# Fitting an antibody to a bacterial STAS domain

How do you grip a surface that is both greasy and charged? This site on a bacterial STAS domain-containing protein is largely helical, with leucine, valine and isoleucine side chains among lysines, arginine and glutamates. A binder has to cover the hydrocarbon without stranding the charges away from water.

The target sequence: MYKLKMDASKNRLYITMVGFFNYEEIKKWSDETIAMTKKLKPGYAVITDISQFKPTTPEGTKEIERVQVYFKTSGVGTGVRVVGDNVLSALQFKRMSVISGYDPINMATLAEAEKLLDSQK

The starting antibody Fv: VH: QVQLVQSGAEVKKPGASVKVSCKASGYTFADYITGWFRQAPGQGLEWIGDIKALYGVTNYNEIFKGKATMTADTSTNTAYMELSSLRSEDTAVYYCSRDSLYGYFDYWGQGTLVTVSS VL: DIQMTQRPDSLSASVGDRVTMSCKSSQSYPFGNLLAYAVTWYQQKPGQPPKLLIYWLSTRASGVPDRFSGSGSGTDFTFTISSLQPEDIATYYCQNSLKLPPTFGQGTKVEIK

This is the structural model for those sequences.
């Protein structure tokens, strides 16, 4: 399951991803994420919480990469990835970041991610 | 069933170019990253760069920028690496390999010996 | 760049011996075990391409015998062959893929006495 939340006052997108997604779920997530991001101003920040996410399939990586390419080309500012102790998902996302050119900062907790982004403005 | 088959050995003179091919089968080539590696005689492995065929996105090791050019043809499931301005130091076996999408390389081509001599 | 240093450069052992070799990264990574899980081990026999043995620090690839194992933490990683066999004569490489460029150790050559 996933949750998308926009905070327009902070120009910030929150993404939470939990468990394993089949291709249909990843596709739905990618389309909705891009649509929501279009409502933000260039220079927006993104927090992606993958602490409970399970690594996806090769087909799923295409959709996550598509979102990351969109962030990169639509003027994302600072990106943060909340990983907790989820090493394998962090590795998969790091590899996709190499392909997409969108390479967010890994952090352990949401609180740390918010503290970082709040300090930049 | 996953297989990477490289083009045959090449003998070149200094200053020439060489283009090595790597034909993939048994998997969806466009969905994966193909990496290229150099191994000089008696030496270890050096990563040259990689390409994701679906996007045409390339990454190069800094020491090979301007030396190596990678392309891919999704219609033939073939990756290519071209080396320009060959020198005797470029004598090596060149490998292609499939990136698992986690940064480790699970299947390798048989290697292509490129010999550069006067 | 992350540099991977292997030791020893070569070793010679008898069939049935336990063989160990080390791989050390030039950098630590403060975030969890991420660096450790980016460590991979390959076997390369003369005239052959490298073969994947161990990925994600300690996971054996399909068809790889139980005698091969990987471990480690921080910047220090170990590859072990619990009982050396004649077919294990090869050079062994560690690899790190946490950052570009992915880098390999210089290799450890294993021979039979």
């Amino acid at each position: 399951m996933y949750k998308l939340k926009m905070d327009a006052s902070k120009n910030r997108l929150y993404i939470t991803m939990v468990g394993f997604f089949n291709y249909e779920e990843i596709k739905k997530w990618s389309d909705e994420t891009i649509a929501m991001t279009k409502k933000l101003k260039p220079g927006y920040a993104v927090i992606t919480d993958i602490s409970q996410f399970k690594p996806t399939t090769p087909e799923g990586t295409k959709e996550i990469e598509r979102v990351q390419v969109y962030f990169k080309t639509s003027g994302v500012g600072t990106g943060v990835r909340v990983v907790g102790d989820n090493v394998l998902s962090a590795l998969q996302f790091k590899r996709m970041s190499v392909i997409s050119g969108y390479d967010p900062i890994n952090m352990a907790t949401l609180a740390e991610a918010e503290k970082l982004l709040d300090s930049q403005k | 069933q996953v297989q990477l088959v490289q083009s045959g050995a090449e003998v070149k003179k200094p200053g020439a170019s060489v283009k090595v091919s790597c034909k993939a089968s048994g998997y969806t080539f466009a969905d994966y990253i193909t990496g290229w590696f150099r191994q000089a005689p008696g030496q270890g492995l050096e990563w040259i760069g990689d390409i994701k065929a679906l996007y045409g996105v390339t990454n190069y090791n800094e020491i090979f920028k301007g030396k190596a050019t990678m392309t891919a043809d999704t219609s033939t499931n073939t990756a290519y690496m071209e080396l320009s301005s060959l020198r005797s130091e470029d004598t090596a076996v060149y490998y292609c390999s499939r990136d698992s999408l986690y940064g480790y390389f699970d299947y390798w081509g048989q290697g292509t010996l490129v010999t550069v001599s006067s | 760049d992350i540099q991977m240093t292997q030791r020893p450069d070569s070793l010679s052992a008898s069939v049935g011996d336990r063989v160990t070799m080390s791989c050390k990264s030039s950098q630590s990574y403060p975030f969890g075990n991420l660096l450790a899980y980016a460590v991979t081990w390959y076997q390369q026999k003369p005239g052959q391409p490298p073969k994947l043995l161990i990925y994600w620090l300690s996971t054996r690839a399909s068809g790889v015998p139980d005698r091969f194992s990987g471990s480690g933490s921080g910047t220090d990683f170990t590859f072990t062959i619990s009982s050396l066999q004649p077919e294990d004569i090869a050079t062994y490489y560690c690899q790190n893929s946490l950052k570009l460029p992915p880098t390999f150790g210089q290799g450890t050559k294993v021979e039979i006495k």

The structures and binding effects described here come from computation, not measurement. Numbering runs sequentially along each chain, without a standard antibody scheme. Antibody residues are labelled heavy or light, and all others belong to the target. Each step modifies the working design, the best so far.

## Heavy Y55R

Heavy Tyr55, in CDR-H2, rests against Ile99. With Y55R, the antibody is predicted to outperform the starting design, and it becomes the working design.

The arginine trades that contact for a salt bridge to Glu65, and pairing with this acid is the likely benefit. Elsewhere, heavy Tyr102 picks up Leu91, while heavy Asp31 stops packing against Lys62.

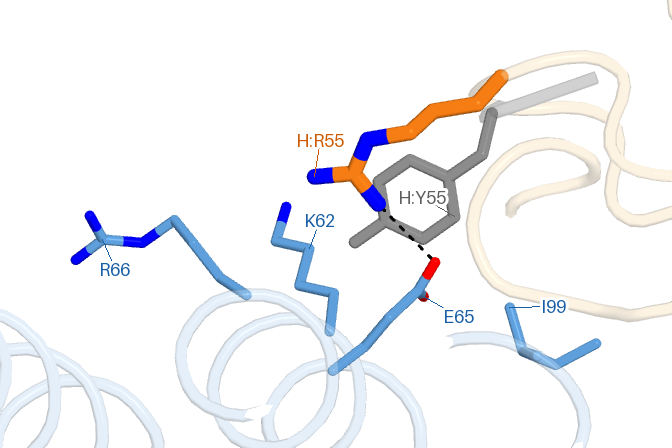
Heavy Y55R near Lys62, Glu65, Arg66 and Ile99, with the old side chain gray, the new one orange and target residues blue. Only one of the repeated predictions is pictured each time, with dashes for its possible hydrogen bonds; the text counts only contacts that most of the models share.

## Heavy L101Y

Heavy Leu101, in CDR-H3, leans on Pro58. Changing it to tyrosine weakens predicted affinity sharply, so leucine stays.

No reliable bound structure emerges. The aromatic ring may be too bulky for this spot.

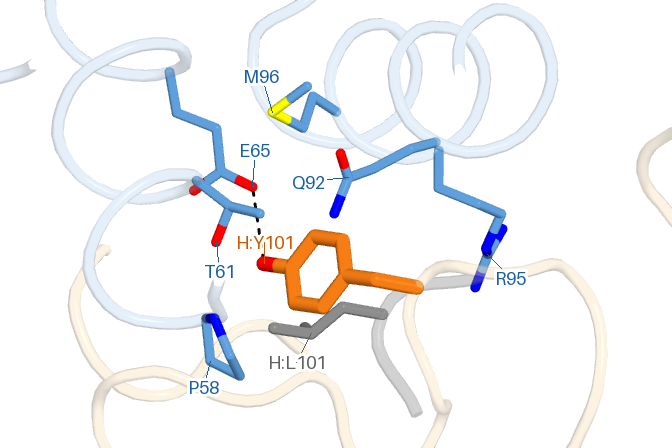
Heavy L101Y with Pro58, Thr61, Glu65, Gln92, Arg95 and Met96.

## Heavy D31L

Heavy Asp31, in CDR-H1, forms a salt bridge with Lys62. Introducing leucine raises predicted affinity, and the change is kept.

The leucine lies across Pro58, Glu59 and Lys62, and heavy Lys52 now packs against Glu65. Charged side chains have hydrocarbon stems, and covering these probably pays better than an exposed ion pair. Removing an acid near Glu59 may also help.

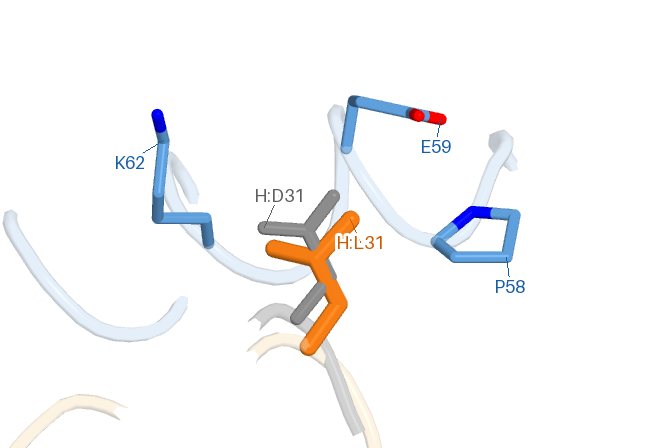
Heavy D31L beside Pro58, Glu59 and Lys62.

## Light G32K

Light Gly32, in CDR-L1, has no lasting contact with the target. Think of G32K as a large downgrade to predicted binding; the working design keeps glycine.

The lysine finds no stable partner either, so contacts don't explain the loss. Perhaps the loop needs glycine's backbone freedom.

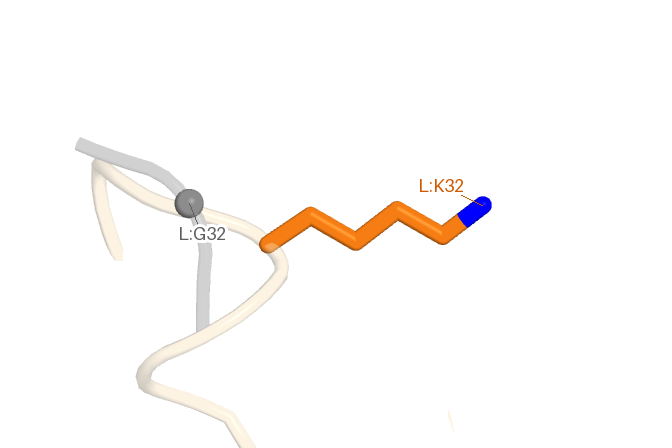
Light G32K, with no target residue close enough to draw.

## Heavy I33V

Heavy Ile33, in CDR-H1, sits against Ile99. If it becomes valine, the working design is predicted to be by far the better binder, so isoleucine remains.

The variant cannot be placed on the target with confidence. Valine is just one carbon smaller, which suggests that this hydrophobic contact needs a close fit.

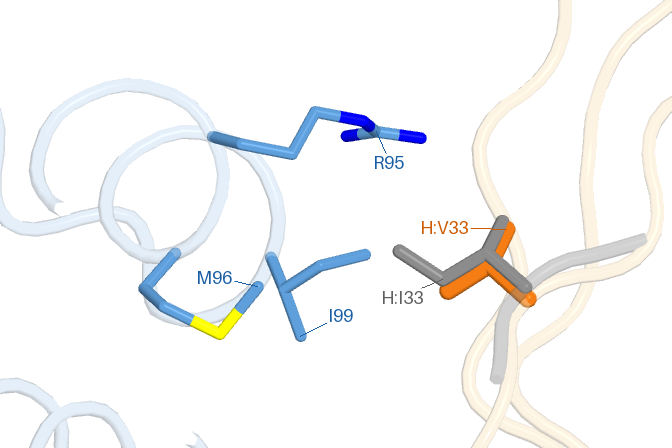
Heavy I33V laid onto the earlier design's pose, near Arg95, Met96 and Ile99.

## Light Y37I

Light Tyr37, in CDR-L1, covers Val87. The change to isoleucine reduces computed affinity and is dropped.

Isoleucine still meets Val87 and adds Leu91, so touching more residues is no guarantee of improvement. The broad ring may cover this surface better or support its own loop.

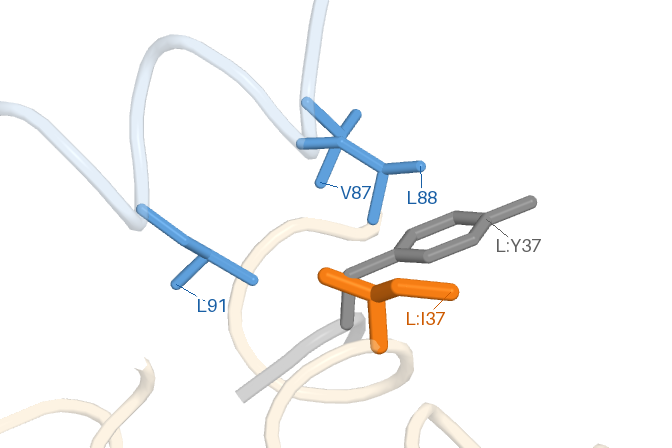
Light Y37I beside Val87, Leu88 and Leu91.

## Heavy R55Y/L101G/F105N

Heavy Arg55 pairs with Glu65, heavy Leu101 touches Pro58, and heavy Phe105 in CDR-H3 has no persistent target contact. Introducing R55Y/L101G/F105N raises predicted affinity, and all three changes enter the working design.

The restored heavy Tyr55 now hydrogen-bonds to Glu65 and packs against both it and Ile99, serving a polar and a greasy neighbor at once. Heavy Gly101 only grazes Leu91, Gln92 and Arg95, heavy Asn105 makes no steady contact, and heavy Tyr102 lets go of Leu91. A reshaped CDR-H3 might let the antibody settle differently, but no single change can take the credit.

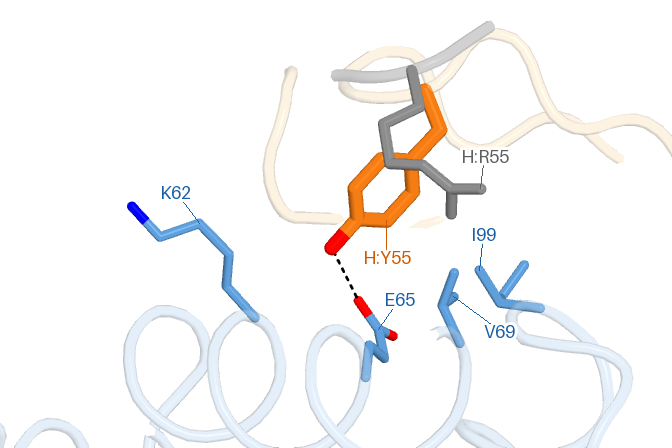
Heavy R55Y with Lys62, Glu65, Val69 and Ile99.

## Heavy N59G

Heavy Asn59, in CDR-H2, just brushes Val98 and Ile99. Glycine here amounts to a major downgrade in modelled binding and is not adopted.

The light contact disappears, and heavy Tyr55 loses Ile99 too. The asparagine may matter mainly by holding its loop in shape.

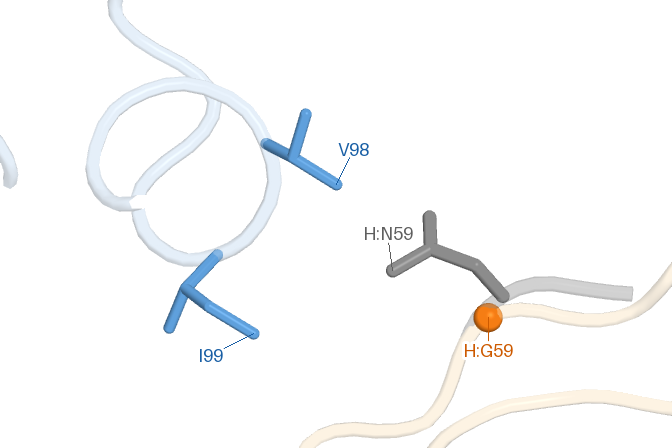
Heavy N59G near Val98 and Ile99.

## Heavy I33L

This step swaps heavy Ile33, which contacts Ile99, for its isomer leucine. The working design is predicted to remain the better binder and stays as it is.

Leucine still reaches Ile99, but light Leu98 loses its packing against Lys94. Together with the valine result, this suggests that both length and branching matter here.

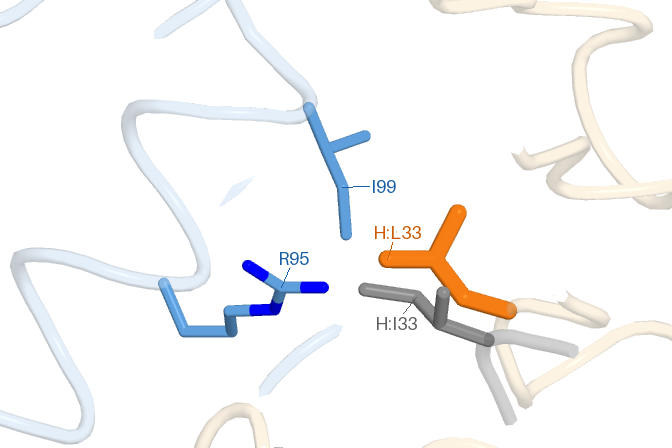
Heavy I33L beside Arg95 and Ile99.

## Heavy K52S with light F31P/L34N

Heavy Lys52 bridges to Glu65 and packs against it and Ile99. Light Phe31 covers Val83, Asn106, Met107 and Ala108, while light Leu34 meets Ala90 and Leu91. The three changes together greatly weaken predicted affinity, and none is kept.

There is no dependable model of the complex. Removing a charge pair and two hydrophobic anchors probably costs too much, though their shares can't be separated.

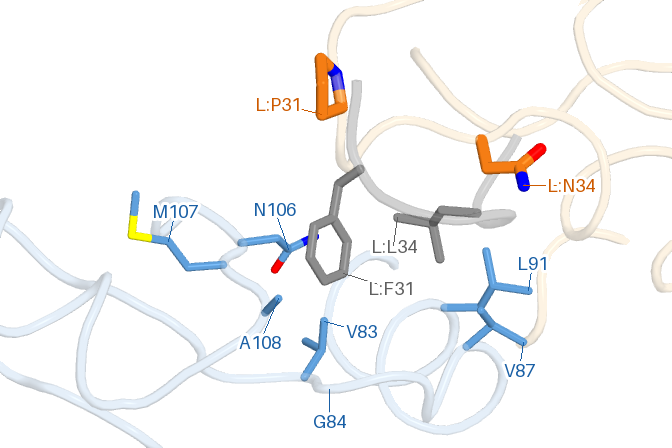
Light F31P/L34N laid onto the earlier design's pose, with Val83, Val87, Leu91 and Asn106 to Ala108.

## Heavy L31M

Heavy Leu31 spans Pro58, Glu59 and Lys62. Putting methionine there lowers expected affinity, so leucine is retained.

Methionine holds Pro58 and Lys62 but misses Glu59. Its slimmer, more flexible chain probably covers the patch less well.

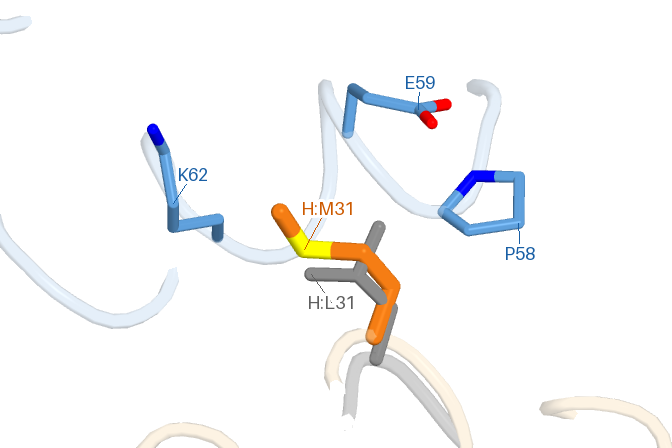
Heavy L31M beside Pro58, Glu59 and Lys62.

## Heavy K52F

Heavy Lys52, in CDR-H2, offers its charge to Glu65 and its stem to Ile99. Think of K52F as a steep downgrade to predicted binding; lysine stays.

No trustworthy pose is found. Phenylalanine could suit Ile99, but it would likely crowd Glu65 while offering the carboxylate no partner.

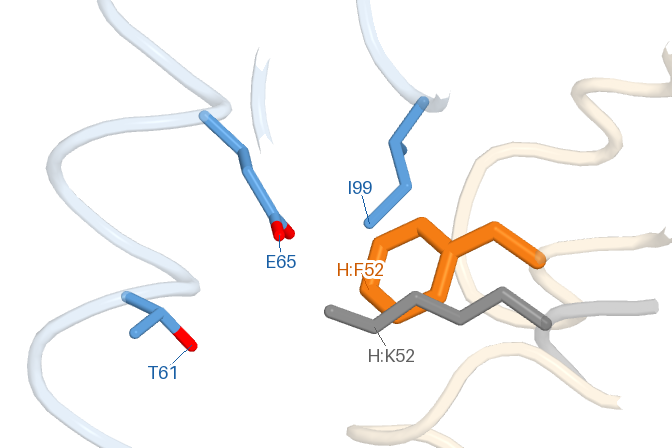
Heavy K52F with Thr61, Glu65 and Ile99.

## Heavy G101D

Heavy Gly101 lies at the fringe of Leu91, Gln92 and Arg95. If G101D goes ahead, the working design is expected to bind far better than the variant, so glycine stays.

The aspartate skims Pro58, Gln92 and Arg95 without forming a salt bridge. Heavy Val57 loses Ile99, heavy Tyr102 exchanges Pro55 for Leu91, and light Tyr37 gains Leu88. Heavy Asp50 and heavy Asp99 already pair with Arg95, so another acid may just add poorly satisfied charge.

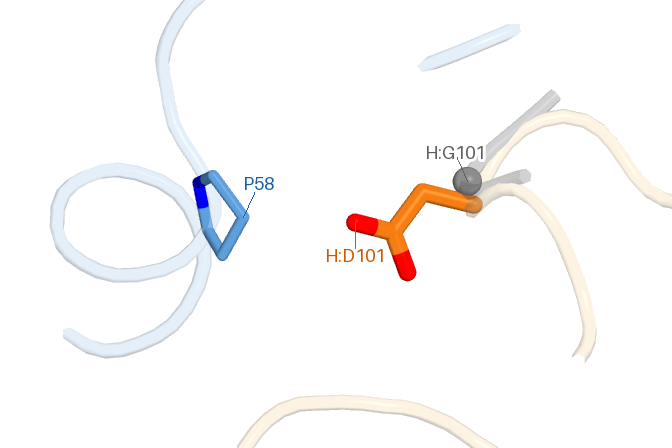
Heavy G101D near Pro58.

## Heavy D50K/D99P/Y102H

Heavy Asp50 and heavy Asp99 both form salt bridges with Arg95, and heavy Tyr102 lies against Pro55 and Gln92. This combination severely weakens predicted affinity and is discarded.

The variant has no convincing bound arrangement. Arg95 loses both partners and may face a repelling lysine, a plausible cause, although the proline or histidine could also disturb CDR-H3.

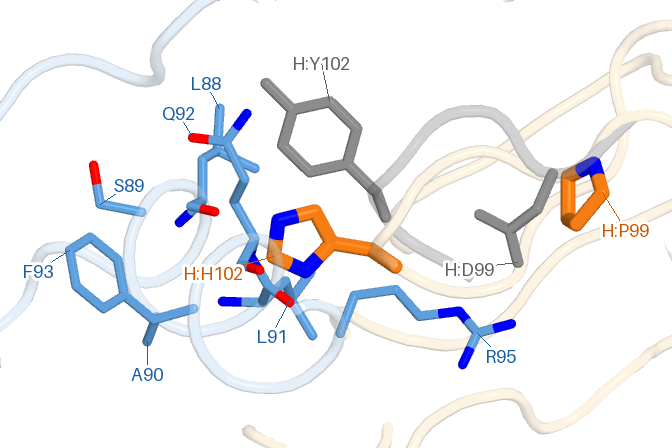
Heavy D99P/Y102H laid onto the earlier design's pose, with Leu88 to Phe93 and Arg95.

## Heavy G101L/G103P with light F31Y

Heavy Gly101 grazes Leu91, Gln92 and Arg95, heavy Gly103 grazes Arg95, and light Phe31 covers Val83 and Asn106 to Ala108. Introducing these changes lowers computed affinity substantially, and the working design is unchanged.

Heavy Leu101 meets Pro58 and Thr61, heavy Pro103 meets Leu91 and Arg95, heavy Tyr102 hydrogen-bonds to the Thr56 backbone, and light Tyr37 gains Leu88. But light Tyr31 retains only a faint touch on Asn106, and heavy Val57 loses Ile99. Those losses may outweigh the gains, though no one change is isolated.

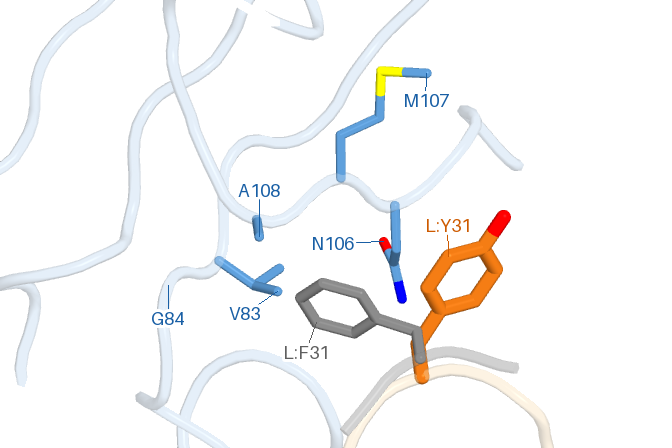
Light F31Y with Val83, Gly84, Asn106, Met107 and Ala108.

## Heavy L54H/Y55S with light A38E

Heavy Leu54 rests on Lys62, heavy Tyr55 engages Glu65 and Ile99, and light Ala38 lightly touches Leu91. This set counts as a large downgrade to predicted binding and is left out.

The complex cannot be modelled confidently. Lost CDR-H2 packing and a new charge beside greasy Leu91 are both possible causes.

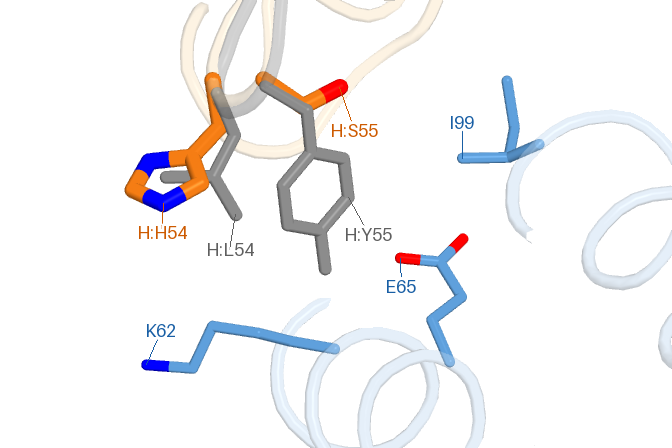
Heavy L54H/Y55S laid onto the earlier design's pose, near Lys62, Glu65 and Ile99.

## What this target wants

The best design comes from the seventh step and differs from the start by heavy D31L/L101G/F105N. Its interface is modelled with confidence, and it is predicted to bind far better than the original.

Its sequence: VH: QVQLVQSGAEVKKPGASVKVSCKASGYTFALYITGWFRQAPGQGLEWIGDIKALYGVTNYNEIFKGKATMTADTSTNTAYMELSSLRSEDTAVYYCSRDSGYGYNDYWGQGTLVTVSS VL: DIQMTQRPDSLSASVGDRVTMSCKSSQSYPFGNLLAYAVTWYQQKPGQPPKLLIYWLSTRASGVPDRFSGSGSGTDFTFTISSLQPEDIATYYCQNSLKLPPTFGQGTKVEIK

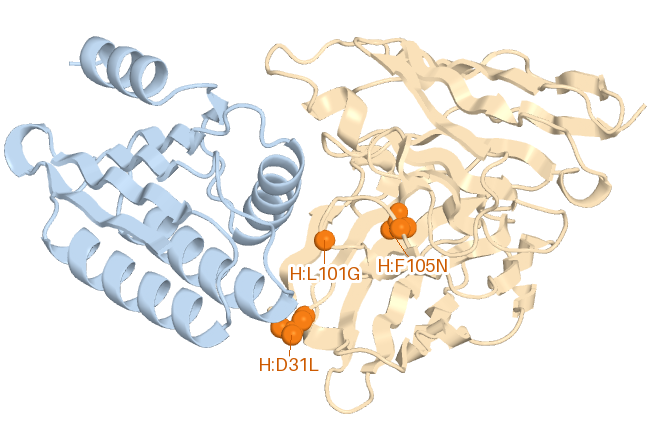
The whole final complex, with the target pale blue, the binder pale orange and side chains that differ from the start as orange spheres.

The predictions favor selective charge pairing. Arg95 is met by acids at heavy 50 and 99, and Glu65 by heavy Lys52 and a hydrogen-bonding side chain at heavy 55. The patch of Pro58, Glu59 and Lys62 prefers leucine at heavy 31 to aspartate or methionine.

They also favor closely fitted hydrophobic cover, especially isoleucine at heavy 33 against Ile99 and tyrosine at light 37 against Val87. Light Phe31 by Val83 and Met107, light Leu34 by Leu91, and heavy Tyr102 by Pro55 extend the interface, though these were only changed in groups.

Finally, the predictions argue against tyrosine or aspartate at heavy 101, phenylalanine in place of heavy Lys52, and treating light Gly32 or heavy Asn59 as expendable because they make so little contact.